Changing a nanobody against a probable acyl carrier protein

The target, a probable acyl carrier protein: MTDQQLDYQVTVEELSALMKRTAGVHVDPVTLRQQADDGFDTFGLDSLGLLGIVAELEKRYGLGLPEQAERCKTPADFLALVNGALKTGV

The starting nanobody, numbered sequentially along its chain: QVQLVESGGGLVQAGGSLRLSCAASGSSISTYAMGWYRQAPGKQRDFLAVILRSGGTAYADSVKGRFTISRDNAKNTAYLQMNSLKVEDTAVYYCAAWGREDYSLAYWGQGTQVTVSS

In silico complex, binder last:
Amino acid sequence: MTDQQLDYQVTVEELSALMKRTAGVHVDPVTLRQQADDGFDTFGLDSLGLLGIVAELEKRYGLGLPEQAERCKTPADFLALVNGALKTGV
Amino acid sequence: QVQLVESGGGLVQAGGSLRLSCAASGSSISTYAMGWYRQAPGKQRDFLAVILRSGGTAYADSVKGRFTISRDNAKNTAYLQMNSLKVEDTAVYYCAAWGREDYSLAYWGQGTQVTVSS
């Protein structure tokens, strides 16, 4: 039992879609999950692309993410940081 | 699966310091990102700090410069050093760990009370 129904969170599937939609980087969610500890650069996502993903998430959720989100090197770190920041409710 | 137990809370005068500990069991924290949160009565749970597996850290603006998150993987423990405490820091403080496989899955401790008196 969790209260996740009222909390927003970014899934690996959503990140895969954002990488494609905002940065033109194609990696399927299964591969992304398996290689989530590899650097974003190994998938072809650069810092400008990551900044774009952060901007889209801030717009979607209506809140500011920590500045360090745009400096995350791996999908695993990015998801942990973003989802940590999104857990702001009861 | 990881179990988390916070300790180190208590009553402290404004301007004082406390160090919170988050002891983990069941799994090594070396494979988790660790975070600290707090919740005052009648308010939403607030994000305070995160320490990533890479060692990178991030802080909420309200605590930046006053709080420091750290981890000791050998002791399987994360810490929150809280300096220059204010009455508004009074809350229950929670630690969390994000899951290894689904990086969006969080495990929570039960919380430790921090009360800052003027």

Every structure and effect described here comes from a prediction model's assessment of the interface, and none is measured.

Step 1. W98Y+D102F, both in CDR3, leaves the predicted chance of binding about level. Y98 lies against the target's helical G84 just as the tryptophan does, so either ring seems able to cover that spot. Position 102 has no lasting contact with the target as aspartate or as phenylalanine. The starting design remains the baseline.

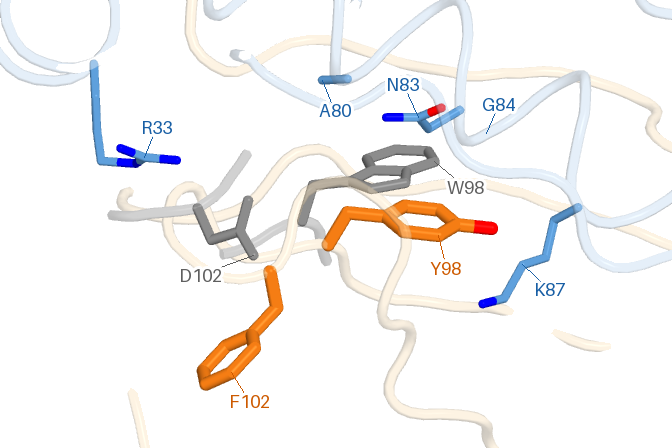
W98Y+D102F near target residues A80, N83 and G84, with old side chains in gray, new ones in orange and the target's residues in blue. The close-ups each come from a single predicted structure, whose polar contacts are dashed; the text follows the consensus of the predictions, so the two can differ.

Step 2. Y103R, in CDR3, is a large predicted loss. In the baseline the tyrosine rests on A76 and L79, a nonpolar patch on a target helix, whereas the arginine variant cannot be placed on the target with confidence. A flexible, charged side chain is probably a poor substitute for a flat ring on that surface. Y103 stays.

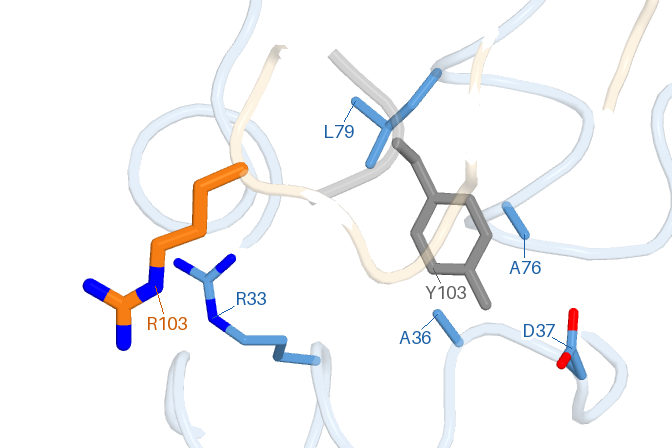
Y103R laid onto the earlier design's pose, near target residues A76 and L79.

Step 3. E101N, also in CDR3, makes the nanobody far more likely to bind, by the model. Old and new side chains alike only graze the target's R33, and the new contacts appear elsewhere in the loop: W98 hydrogen-bonds to the backbone of target A80, and Y103 packs against A80 and N83. Removing a negative charge may help the loop settle against this acidic target, though the contacts at 101 do not show why. This becomes the baseline.

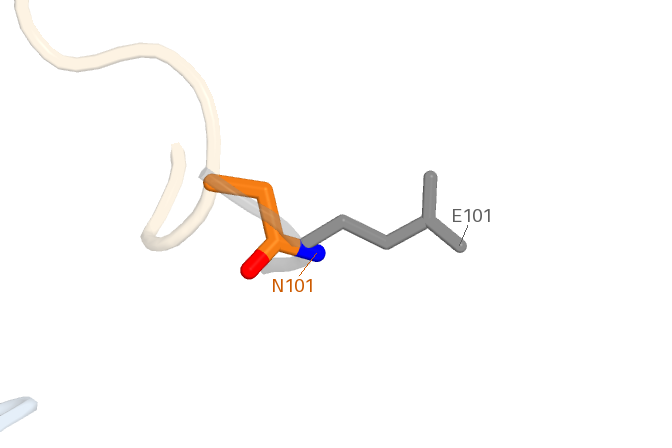
E101N, with no target residue close enough to be drawn.

Step 4. Y59I+S104Y brings a predicted gain. In CDR2, Y59 merely brushes the target's P66 and Q68, and I59 brushes only Q68. In CDR3, Y104 gives up the serine's hydrogen bond to target Q9 but still packs there, reaches N83, and bonds to K87 through its backbone. Its neighbor Y103 loses its own hold on N83 and K87 and picks up V12 and A76. The ring's longer reach is a plausible benefit, but the changes are not tested separately. Both join the baseline.

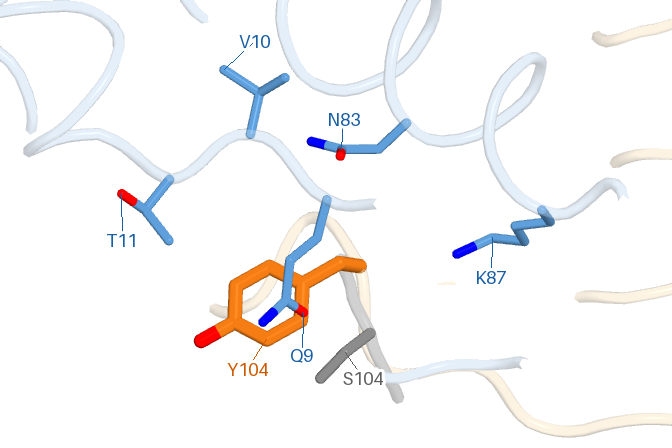
S104Y with target residues Q9, T11, N83 and K87.

Step 5. With A106Y, near the end of CDR3, binding is much less likely in the model. The tyrosine packs on the target's K87, as the alanine does. However, W98 loses its contact with that lysine, Y104 loses its backbone hydrogen bond to it, and framework F47 comes off target P66. The ring probably crowds a spot where several binder residues meet K87, so the baseline keeps alanine.

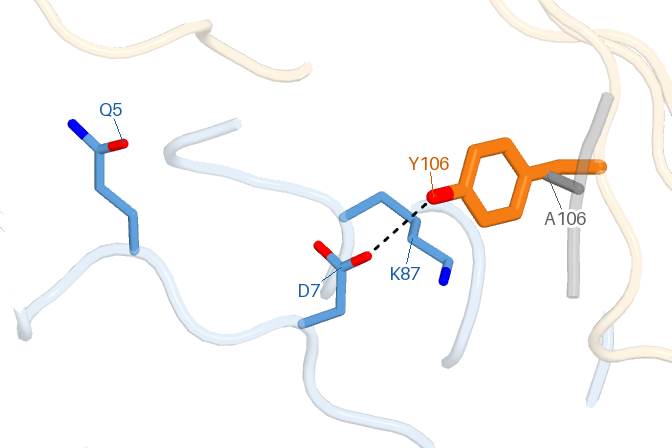
A106Y with target residues Q5, D7 and K87.

Step 6. Y103W gives a predicted loss. The tryptophan keeps the tyrosine's contacts with target V12, A76 and L79, adds R33, A36 and A80, and hydrogen-bonds to the backbone of A76. The binder's N101 also gains a backbone hydrogen bond to R33. These contacts do not explain the result, a reminder that touching more of the target need not improve a design. The tyrosine is retained.

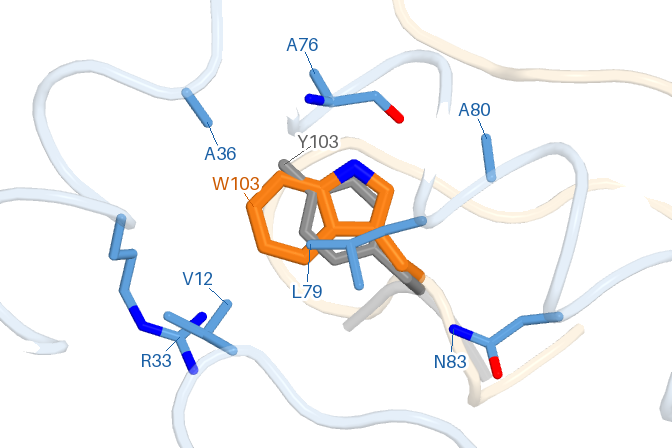
Y103W among target residues V12, R33, A76, L79 and A80.

Step 7. S54A, in CDR2, leaves the design far less likely to bind, by the model. The serine hydrogen-bonds to D77 on the target helix, and with alanine there is no reliable predicted pose. Since the change removes only a hydroxyl, that bond to the carboxylate looks like an important anchor. The baseline is unchanged.

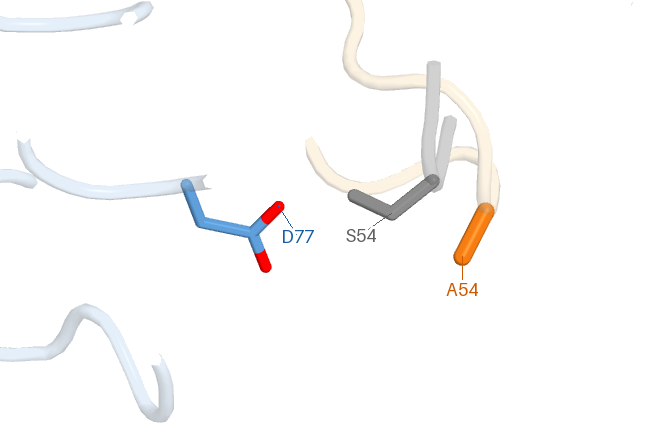
S54A beside target residue D77.

Step 8. W98Q produces a large predicted loss. By now the tryptophan packs against target A80, G84 and K87 and donates a hydrogen bond to the A80 backbone. With glutamine, the model finds no convincing placement for the nanobody. An amide can donate a hydrogen bond too, but it presumably cannot replace a broad ring lying over the helix's small alanine and glycine. W98 stays.

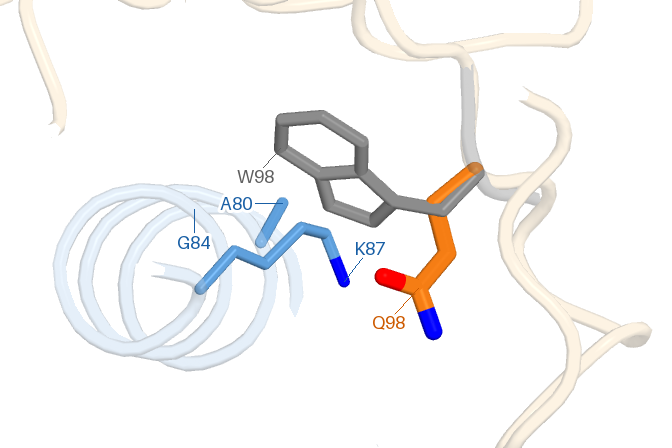
W98Q laid onto the earlier design's pose, near target residues A80, G84 and K87.

Step 9. W98M is also a large predicted loss. Methionine packs on target A80, N83 and G84, but the hydrogen bond to A80 and the contact with K87 are gone, and Y104 slips off N83. Being nonpolar is evidently not enough. Together with glutamine's loss and the level result for the tyrosine-containing pair in step 1, this suggests a preference for an aromatic ring. The baseline keeps tryptophan.

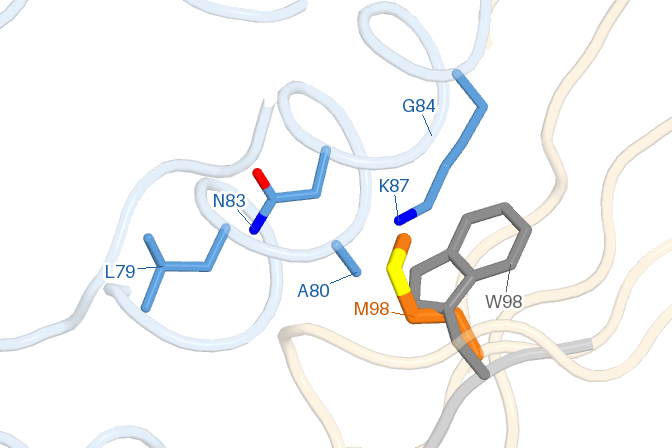
W98M with target residues A80, N83, G84 and K87.

Step 10. R53W+R100Q makes binding much less likely, by the model. In CDR2, position 53 trades a salt bridge with the target's D37 for packing on A76 and A80. In CDR3, neither R100 nor Q100 holds a steady contact, and Y104 loses target N83. The bulky tryptophan may intrude where CDR3 meets the helix, or removing both positive charges may hurt against an acidic target. The pair cannot settle which, and neither change is kept.

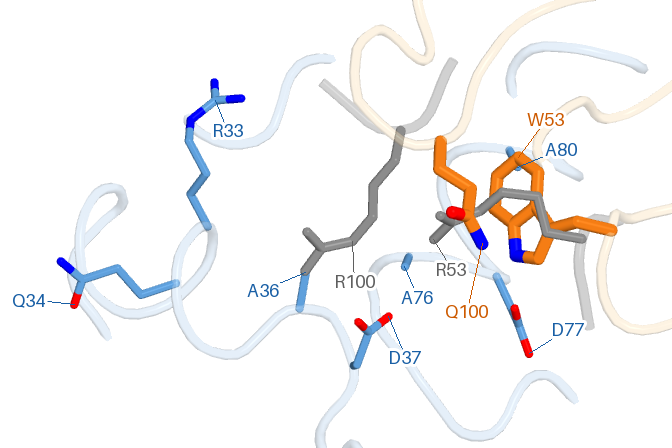
R53W+R100Q near target residues D37, A76 and A80.

Step 11. For A106Q, the result is a large predicted loss. Glutamine still touches the target's K87, but framework W108 no longer does. Y104 loses N83, and its backbone hydrogen bond moves from K87 to Q9. An aromatic and a polar replacement have now both disturbed the contacts around this lysine, which points to size as the problem. A106 stays.

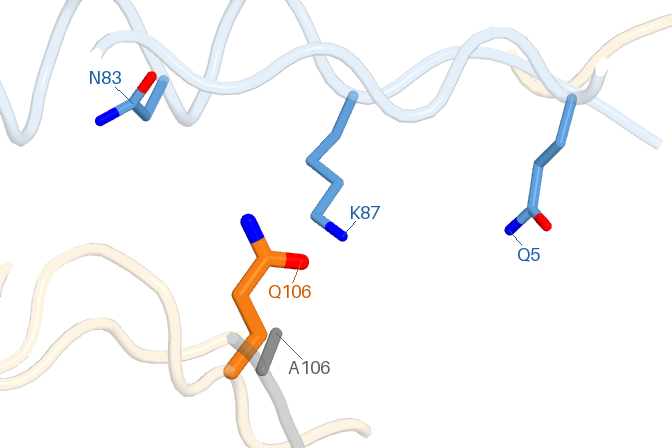
A106Q with target residues Q5, N83 and K87.

Step 12. R100P+Y104T, both in CDR3, is far less likely to bind than the baseline, by the model. Position 100 has no stable contact before or after. T104 packs on target Q9 and T11 but lacks the tyrosine's contact with N83 and backbone bond to K87. Farther away, F47 loses target P66 and G84, and L52 loses A80. The shorter side chain, a proline constraining the loop, or both could be shifting the nanobody. The pair is dropped.

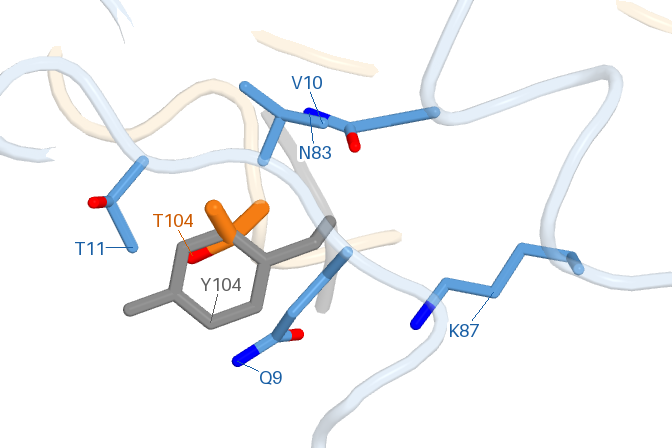
Y104T with target residues Q9, T11, N83 and K87.

Step 13. A58F, in CDR2, comes out as a large predicted loss. Phenylalanine touches the same target residues as alanine: P66, Q68 and L81. Meanwhile F47 separates from P66, W98 from K87 and Y104 from N83. Alanine seems to fill the available space already, so a ring may wedge the surfaces apart. The baseline keeps A58.

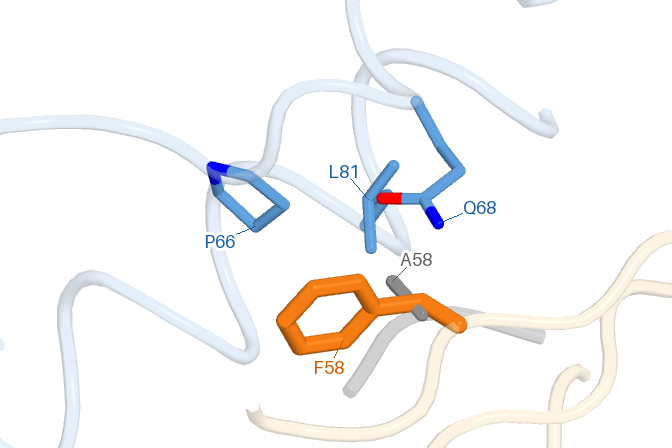
A58F against target residues P66, Q68 and L81.

Step 14. R53E makes the nanobody more likely to bind, by the model. The salt bridge to target D37 disappears from this position, and the glutamate forms no lasting contact. Y103 moves off V12 and A76 to pack on N83 and bond to K87 through its backbone, while Y104 lets go of N83. In this design the binder's R100 pairs with D37, so the change may free that aspartate for CDR3. Losing the bridge from 53 is therefore unlikely to explain step 10 alone. E53 enters the baseline.

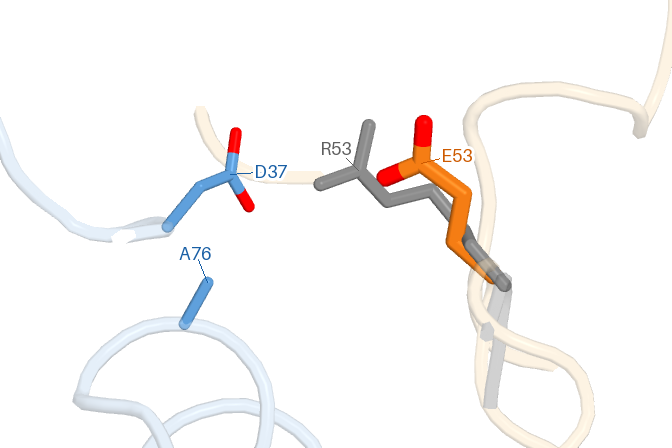
R53E near target residues D37 and A76.

Step 15. T57N+A58G, in CDR2, is a large predicted loss. In the baseline, T57 only skims the target's Q68, while A58 nestles against P66, Q68 and L81. The variant has no dependable pose. Glycine removes a packing methyl and loosens the backbone, which could matter, but its effect cannot be separated from the asparagine's. Neither is carried forward.

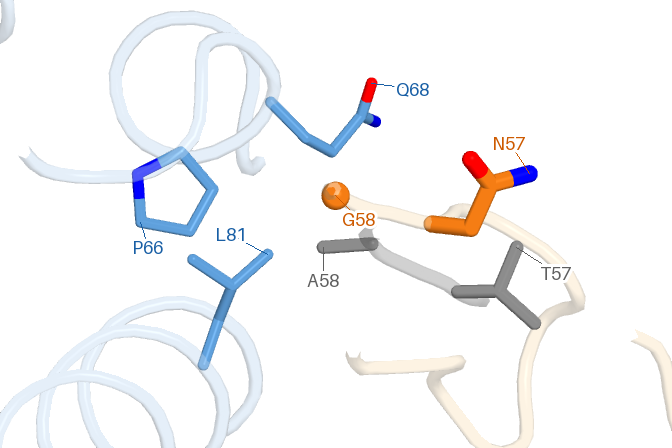
T57N+A58G near target residues P66, Q68 and L81.

Step 16. T57N alone makes binding far less likely, by the model. Asparagine grazes target Q68 much as threonine does, and the only contact lost is between framework Q44 and target G89, which hardly explains so large an effect. The branched threonine may support the local backbone shape. Either way, the loss in step 15 cannot be pinned on glycine. T57 stays.

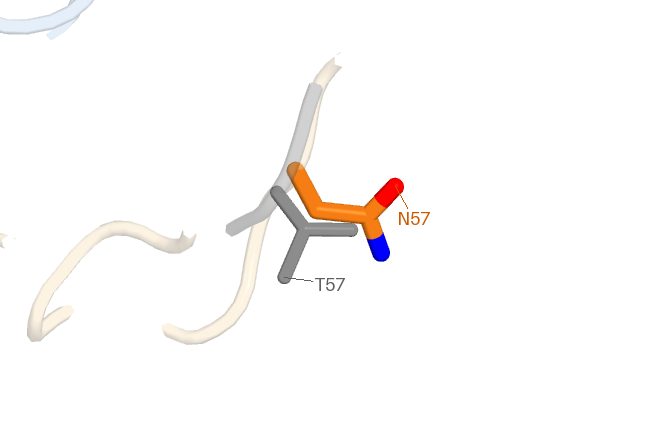
T57N, with no target residue near enough to be shown.

Step 17. V50W, in CDR2, gives a large predicted loss. The valine makes only light contact with the target's L81, and the tryptophan variant cannot be positioned with confidence. Light contact need not mean spare room, and an indole is probably too big to fit beside the helix here. V50 is kept.

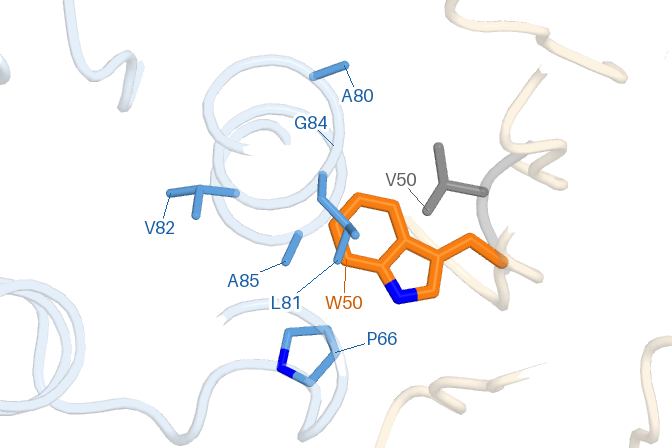
V50W near target residues A80, L81, G84 and A85.

The best design is the baseline from step 14, carrying R53E+Y59I+E101N+S104Y. It has a confidently predicted interface and is far more likely to bind than the start, by the model.

Its sequence: QVQLVESGGGLVQAGGSLRLSCAASGSSISTYAMGWYRQAPGKQRDFLAVILESGGTAIADSVKGRFTISRDNAKNTAYLQMNSLKVEDTAVYYCAAWGRNDYYLAYWGQGTQVTVSS

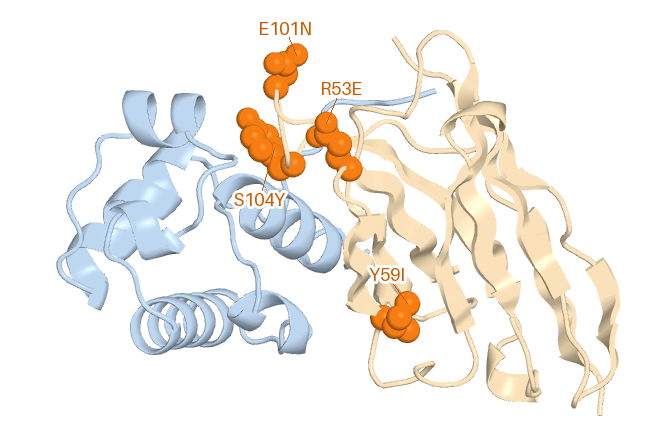
The final complex, with the target in pale blue, the binder in pale orange and side chains that differ from the start as orange spheres.

The predictions favor a binder that covers the target's helix from D77 to A85 and holds the following loop at K87. On the binder, that means an aromatic ring at 98, where tryptophan lies over A80 and G84 and bonds to the backbone, and tyrosine at 103 against L79, A80 and N83. Y104, introduced alongside I59, extends the interface to target L6, Q9 and T11. CDR2 supplies the S54 hydroxyl for D77 and nonpolar packing from L52. The framework contributes too, though it is never varied: F47 rests on P66, G84 and A85, Y37 and R45 hydrogen-bond to the target's backbone, and K64 pairs with E67.

Around the edges, the model prefers asparagine to glutamate at 101, glutamate to arginine at 53 with R100 available for target D37, and threonine to asparagine at 57. It favors keeping V50, A58 and A106 small. The changes to avoid are added bulk at those positions, removal of the ring at 98 or the hydroxyl at 54, and arginine or tryptophan at 103.